User: The target is an EF-Tu-like domain-containing protein from Bacteroidota.

Target: MGKAFGTDSQSTAVTAKYTIKDTFKITGRGLVLAGHIDEGIIYIGDFIEFNALDKRRKRKITGIEGIRKANPNKTNTGLLIKCEDENEIDELRTWRPDNEVGLIFKE

Starting minibinder: MRKLIFEVHPDPDEDDYNVIGYTEDGMDDDDMALFDAVMDALYEAGPKATLENIAKAVRAKLPDLTVEVDEDANTVEVWEN

In silico complex, binder last:
């Protein structure tokens, strides 16, 4: 329910920008990018395109989460992404994003 | 109705934790505000991020919310009555 017919597959229209600060794994859910939205609005089902470990990647966003350390009280927005396999999850857990800006697309 | 689910992920290299909050349908502005309110309550009550401390903080500081610890899932669920 709620699926739009006739959705264009134009991947050239950036709908949001997201700064990636960190990554981690949530047991049973996969890999989470931690950071903040610079502009735009991100929806579950959108795609994030970013460079990590010398590879350009485009991954579906399957969840949006709050992330916070108990001390200090800064909240990040987390993006759960669909990795290609468990090897990519392990790989990205070792990646240091260094404020990589991800580009968000509807498709 | 819509449950906010908390998980605590210890950082093996630090004496701290990452607390994750989510719903089954994602996080809108109201969900993020609730997440922040619970985390603020935890911080005011004590710095340790454990499921027990999250639940205690909600019961003490946000009594209009229902809180349930699910030991099998290793989560705390929080929702409005």
């Amino acid at each position: 329910m709620g699926k739009a017919f006739g959705t264009d597959s134009q991947s050239t229209a950036v709908t949001a920008k997201y700064t990636i600060k960190d990554t981690f794994k949530i047991t049973g859910r996969g890999l989470v990018l931690a950071g903040h939205i610079d502009e735009g609005i991100i929806y579950i089902g959108d795609f994030i395109e970013f460079n990590a470990l010398d590879k350009r990647r485009k991954r579906k966003i399957t969840g949006i989460e709050g992330i916070r350390k108990a001390n200090p009280n800064k909240t990040n927005t987390g993006l759960l992404i669909k990795c290609e396999d468990e090897n990519e999850i392990d790989e990205l857990r070792t990646w240091r994003p260094d404020n990589e800006v991800g580009l968000i697309f509807k498709e | 109705m819509r449950k906010l689910i908390f998980e605590v992920h210890p950082d093996p290299d630090e004496d701290d934790y990452n607390v994750i909050g989510y719903t089954e349908d994602g996080m809108d502005d109201d969900d993020m505000a609730l997440f922040d309110a619970v985390m603020d309550a935890l911080y005011e009550a004590g710095p340790k991020a454990t499921l027990e401390n999250i639940a205690k903080a909600v019961r003490a500081k946000l009594p209009d919310l229902t809180v349930e610890v699910d030991e099998d899932a290793n989560t705390v669920e929080v929702w409005e009555n």

Expert: All structures and outcomes here are computed predictions, with no experiments behind them.

User: Binder G21, in strand 2, pairs backbones with target G66. In helix 1, D40 salt-bridges target R68 and L42 has no steady contact. Does the G21K, D40G, L42I mutant hold on more tightly?

Expert: Seemingly not; its predicted grip loosens sharply, leaving no reliable pose. Lysine may crowd the paired strands, while G40 cannot form the salt bridge.

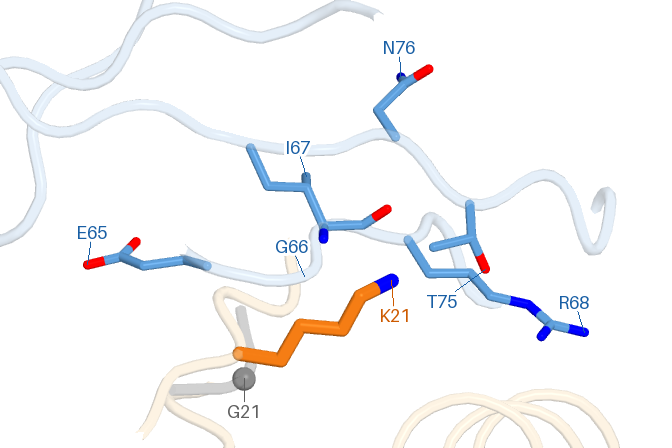
G21K overlaid near target E65, G66 and I67, with the old residue gray, the new orange and the target blue. The close-ups each come from a single predicted structure, whose polar contacts are dashed; the description keeps to bonds found in a majority of the models.

User: Binder D40 bridges to target R68, and Y43, also in helix 1, rests on target N71. Are D40E and Y43L a help, a hindrance or neither?

Expert: A large predicted hindrance, with docking left uncertain. Glutamate keeps the charge, so its extra length or the lost ring may matter.

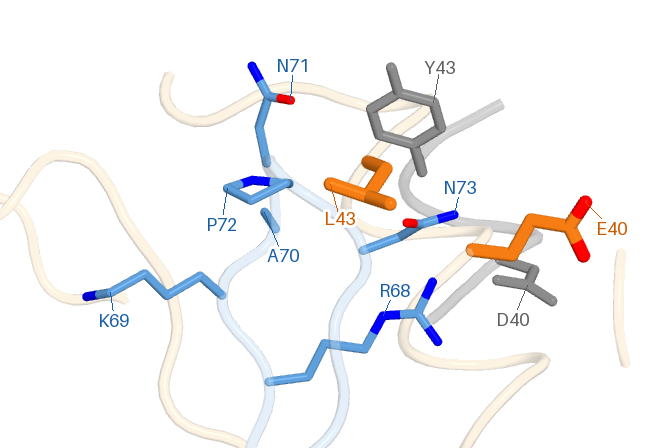
Y43L and D40E overlaid near target R68, A70 and N71.

User: Binder loop residue G26 grazes target I44 and I64; D36 in helix 1 bonds to target R68 and T75. Do G26V and D36K improve the binder?

Expert: It appears not; predicted binding worsens greatly, and no clear pose emerges. Target R68 probably repels the lysine.

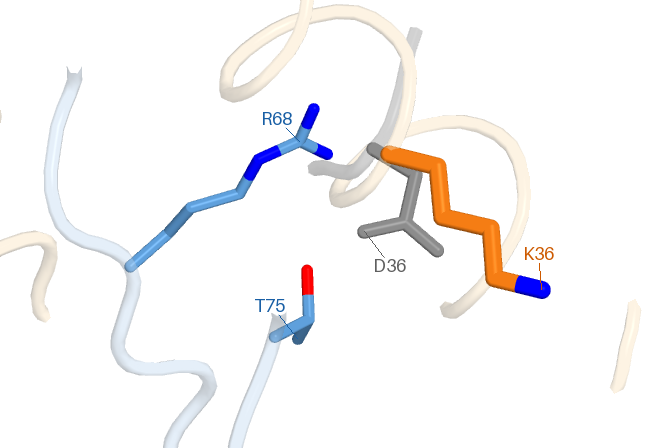
D36K overlaid near target R68 and T75.

User: Binder H9, in strand 1, contacts target I26. In the loop, M27 meets target I64 and E65, and E24 has no steady partner. Would H9Q, E24G and M27R make a stronger or weaker candidate?

Expert: Much weaker, the prediction suggests, with no dependable placement. Charged arginine may substitute poorly for methionine's nonpolar packing.

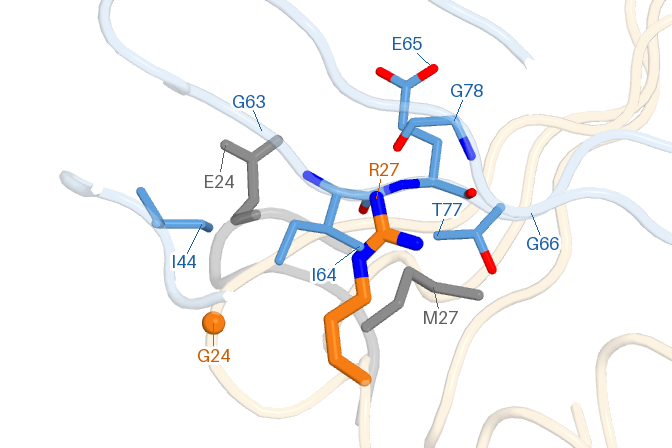
M27R and E24G overlaid near target I64 and E65.

User: Binder E7 in strand 1 brushes target R29, loop residue D16 skims target K69 to N71, and M27 meets target I64 and E65. Do E7A, D16N and M27R tighten the hold?

Expert: Seemingly not; the modelled grip is far looser and the pose unresolved. Each edit makes the binder more positive, which may suit this basic site badly.

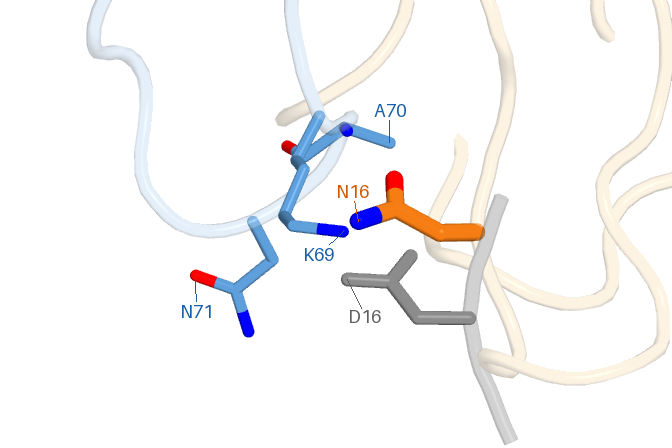
D16N overlaid near target K69, A70 and N71.

User: Binder G21 pairs with target G66, G26 grazes target I44 and I64, and Y43 contacts target N71. What is your verdict on G21K, G26Y and Y43Q?

Expert: A major hindrance to predicted binding, without a trustworthy pose. Either glycine's position may lack room for a large side chain.

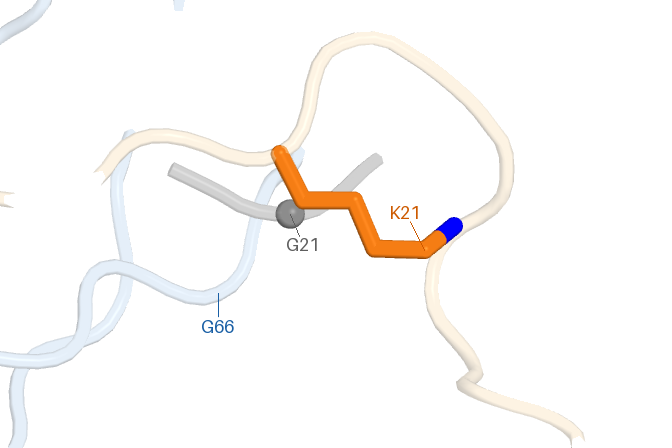
G21K beside target G66.

User: In binder strand 2, I20 lies against target I26, E65 and I67, and Y22 against target R29 and E65. Is the binder improved by I20K and Y22A?

Expert: It appears not; computed binding is far worse, and placement uncertain. Lysine probably brings charge into a hydrophobic patch, while alanine removes the ring's packing.

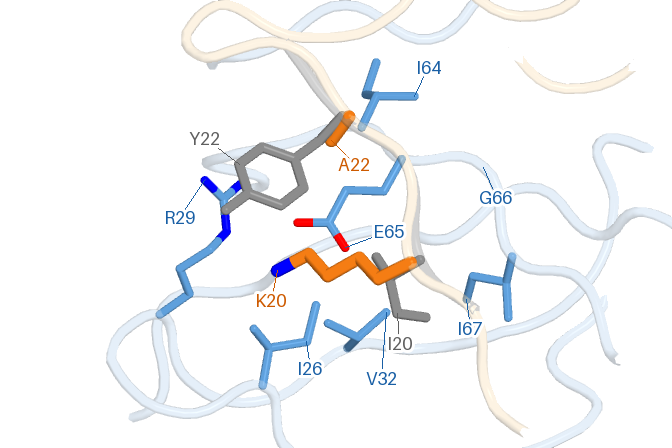
I20K and Y22A overlaid near target I26, R29, E65 and I67.

User: Binder V8 in strand 1 has no steady contact. In strand 2, N18 hydrogen-bonds to target K69, and I20 touches target I26, E65 and I67. Is the V8L, N18L, I20L mutant stronger or weaker?

Expert: Stronger, by prediction, and it becomes the best design so far. L18 and L20 both reach target F24, and L20 retains target I26 and I67. Binder Y43 gains target K69 and A70, though contacts with target I64 and T75 are lost. Covering the hydrophobic patch likely helps, but no edit is tested alone.

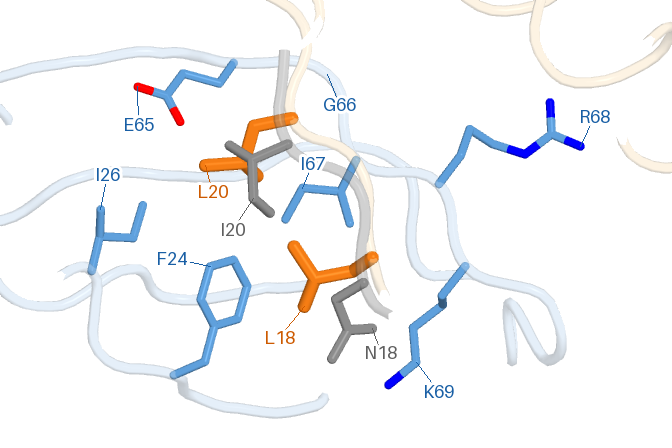
I20L and N18L beside target F24, I26, I67 and K69.

User: On that new design, D30 and E44 in helix 1 and V69 in strand 3 lack steady target contacts. Do D30E, E44D and V69I tighten the grip?

Expert: Seemingly yes; predicted binding improves, and all three carry forward. None gains a steady contact. Binder M27 picks up target E65 and L20 loses target F24, which does not explain the gain.

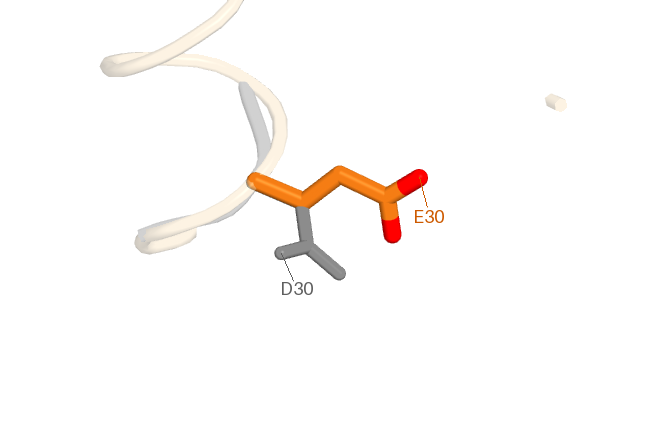
D30E, with the old binder overlaid and no target residue close enough to draw.

User: Binder loop residue D25 brushes target R29, D36 bonds to target R68, and Y43 lies on target K69 and A70, hydrogen-bonding to the latter's backbone. Do D25W, D36G and Y43F help or hinder?

Expert: They hinder predicted binding greatly. W25 finds no steady partner, and G36 only grazes target R68. F43 packs against target R68 to A70 but lacks the hydroxyl. The lost salt bridge and hydrogen bonds are plausible causes.

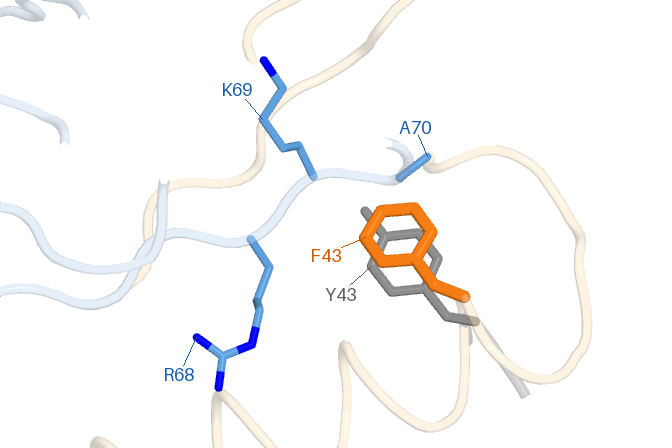
Y43F beside target R68, K69 and A70.

User: In binder strand 2, Y17 skims target R68 and K69, L18 contacts target F24, I67 and K69, and G21 pairs with target G66. Are Y17W, L18Y and G21I an improvement?

Expert: It appears not; modelled binding worsens greatly. W17 pairs backbones with target A70, Y18 hydrogen-bonds to target D22, and I21 keeps its pairing. However, binder T23 loses its bond to target R29, and M27 leaves target E65. Added bulk may shift the strand, though the contacts give no clear explanation.

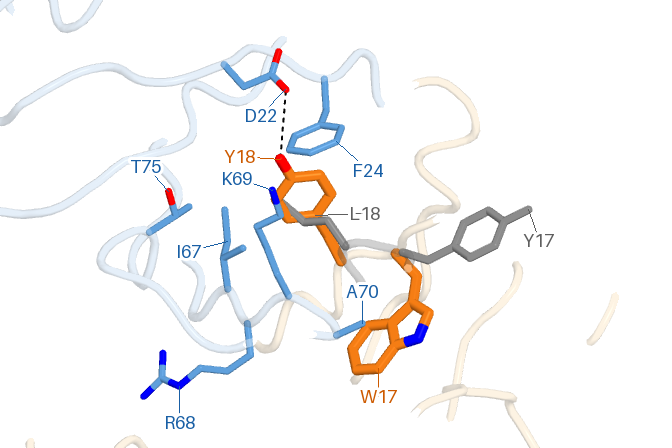
L18Y and Y17W beside target D22, F24, K69 and A70.

User: Binder F35 in helix 1 covers target G66 to R68, D25 brushes target R29, and Y43 holds target K69 and A70. Would D25F, F35L and Y43F be stronger or weaker?

Expert: Far weaker in the prediction, with no settled pose. Leucine may cover the target strand less fully, and the tyrosine hydroxyl is again missing.

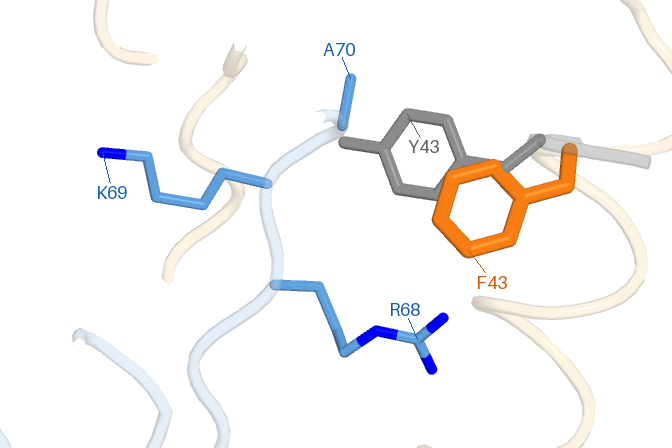
Y43F overlaid near target R68, K69 and A70.

User: Binder loop residue D11 salt-bridges target K69, Y22 touches target I26, and M39 in helix 1 lies along target R68. Does the D11W, Y22M, M39Q mutant hold tighter?

Expert: Seemingly not; its expected grip slackens drastically, and docking is unclear. Losing a charge pair while altering two packing residues may be responsible.

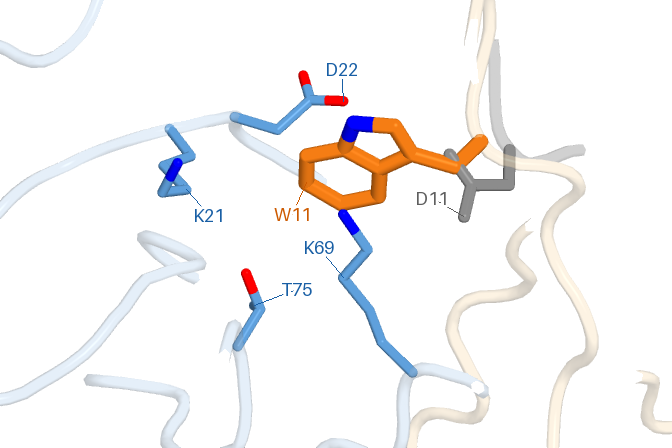
D11W beside target K21, D22 and K69.

User: With binder D11 bridging to target K69 and M39 against target R68, what is your verdict on D11L and M39H?

Expert: A severe predicted hindrance, leaving no credible pose. Leucine cannot pair with lysine's charge, and histidine may fit along arginine less well than flexible methionine.

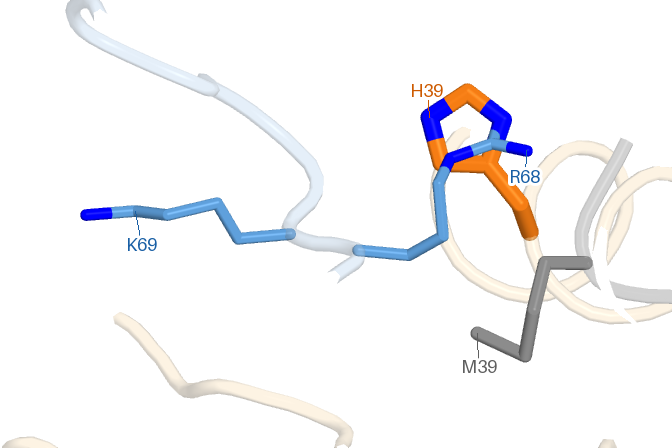
M39H overlaid near target R68 and K69.

User: Binder D16 grazes target A70, Y22 rests on target I26, and G26 skims target R29 and E65. Do D16T, Y22L and G26A improve things?

Expert: It appears not; computed binding falls steeply, with no reliable arrangement. The missing ring or altered loop shapes could explain it.

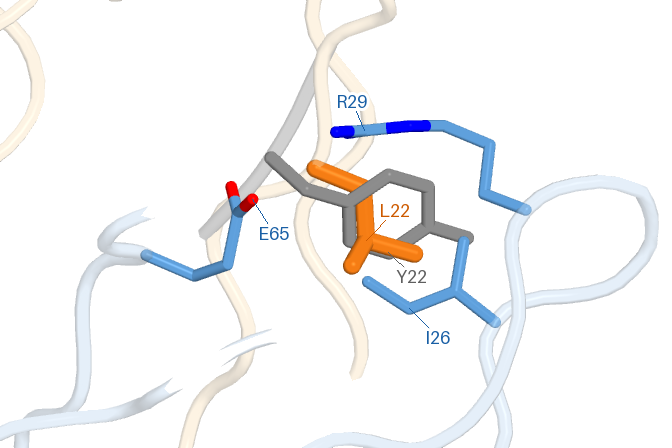
Y22L overlaid near target I26, R29 and E65.

User: Binder loop residue E14 brushes target K69 and N71, L20 contacts target I26 and I67, and M27 meets target E65. Is the E14D, L20V, M27R mutant stronger or weaker?

Expert: Weaker, as modelled. D14 grazes target N71, R27 moves to target I64, and V20 touches target F24, I26 and E65. Binder positions 18 and 20 both lose target I67, suggesting that shorter valine fills the patch less well.

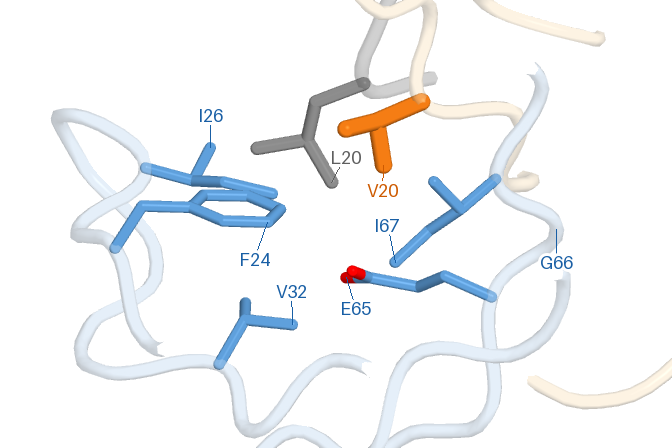
L20V beside target F24, I26, E65 and I67.

User: Binder H9 now rests on target F24, while E14 brushes target K69 and N71. Do H9S and E14S give a tighter hold?

Expert: Seemingly yes; predicted binding improves, making this the best design so far. S9 only grazes target I26, and S14 has no steady contact. Elsewhere, binder E7 and D13 gain salt bridges to target R29 and R93, respectively. The small serines may let these neighbours settle closer.

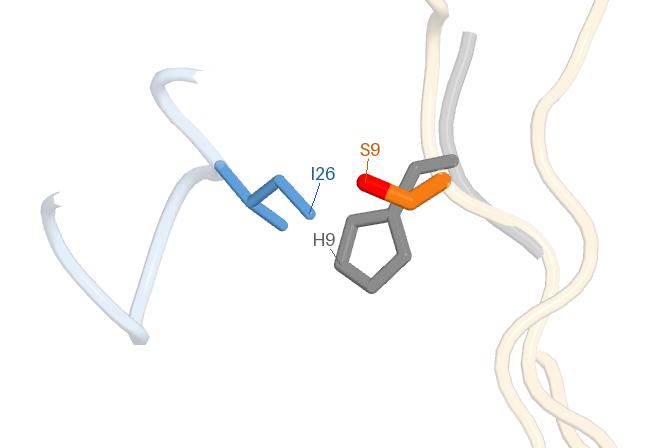
H9S near target I26, with the old binder overlaid.

User: Binder L20 now contacts target I26, R29 and I67, Y22 meets target E65, and Y43 holds target R68 to A70 and N73. Do L20Y, Y22R and Y43Q help or hinder?

Expert: They are a large predicted hindrance. Y20 keeps both target isoleucines, but R22 sits near target R29's like charge, and Q43 trades the ring's contacts for a hydrogen bond to target R68. Repulsion and lost packing probably both contribute.

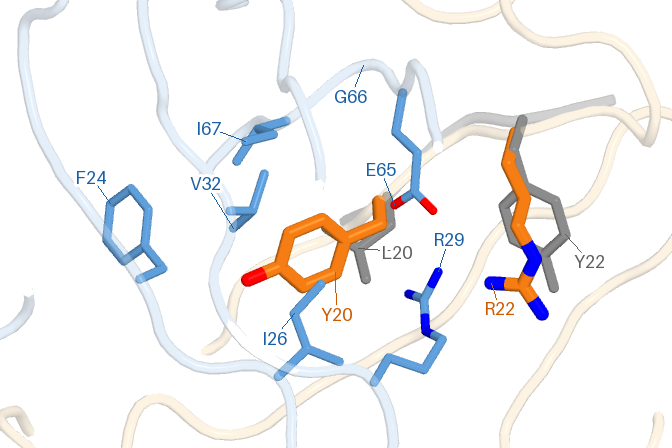
L20Y and Y22R beside target I26, R29, E65 and I67.

User: Binder S9 grazes target I26, D11 bridges to target K69, and M39 lies along target R68. Is the binder improved by S9W, D11F and M39Y?

Expert: It appears not; predicted binding is far worse, without a convincing pose. The salt bridge is no longer possible, and the aromatics may crowd the interface.

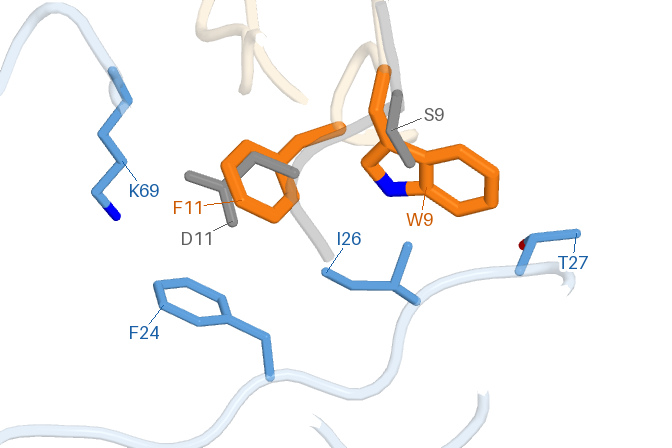
D11F and S9W overlaid near target F24, I26 and K69.

User: Which design is best overall, and what does this target want?

Expert: The best carries V8L, H9S, E14S, N18L, I20L, D30E, E44D and V69I, and is predicted to bind far better than the start.

Its sequence: MRKLIFELSPDPDSDDYLVLGYTEDGMDDEDMALFDAVMDALYDAGPKATLENIAKAVRAKLPDLTVEIDEDANTVEVWEN

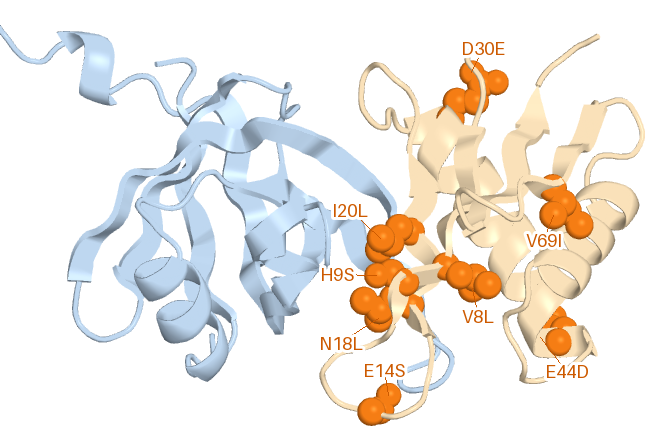
The final complex, with the target pale blue, the binder pale orange and changed side chains as orange spheres.

The predictions favor a binder strand that pairs with the target's, V19 with target R68 and a small G21 with target G66. Leucines at binder 18 and 20 cover the hydrophobic patch of target F24, I26 and I67, while Y22 and M27 pack around target E65.

From helix 1, they favor surrounding target R68 with nonpolar F35 and M39 and acidic D36 and D40. Binder Y43 adds a ring for packing and a hydroxyl suited to the backbone of target A70. At the rim, acidic E7, D11 and D13 pair with target R29, K69 and R93, alongside small residues at binder 9 and 14.

They disfavor adding positive charge, placing bulk at binder 21, removing the salt-bridging aspartates, and replacing Y22, M39 or Y43. Because the edits always come in groups, each single-position preference remains an inference.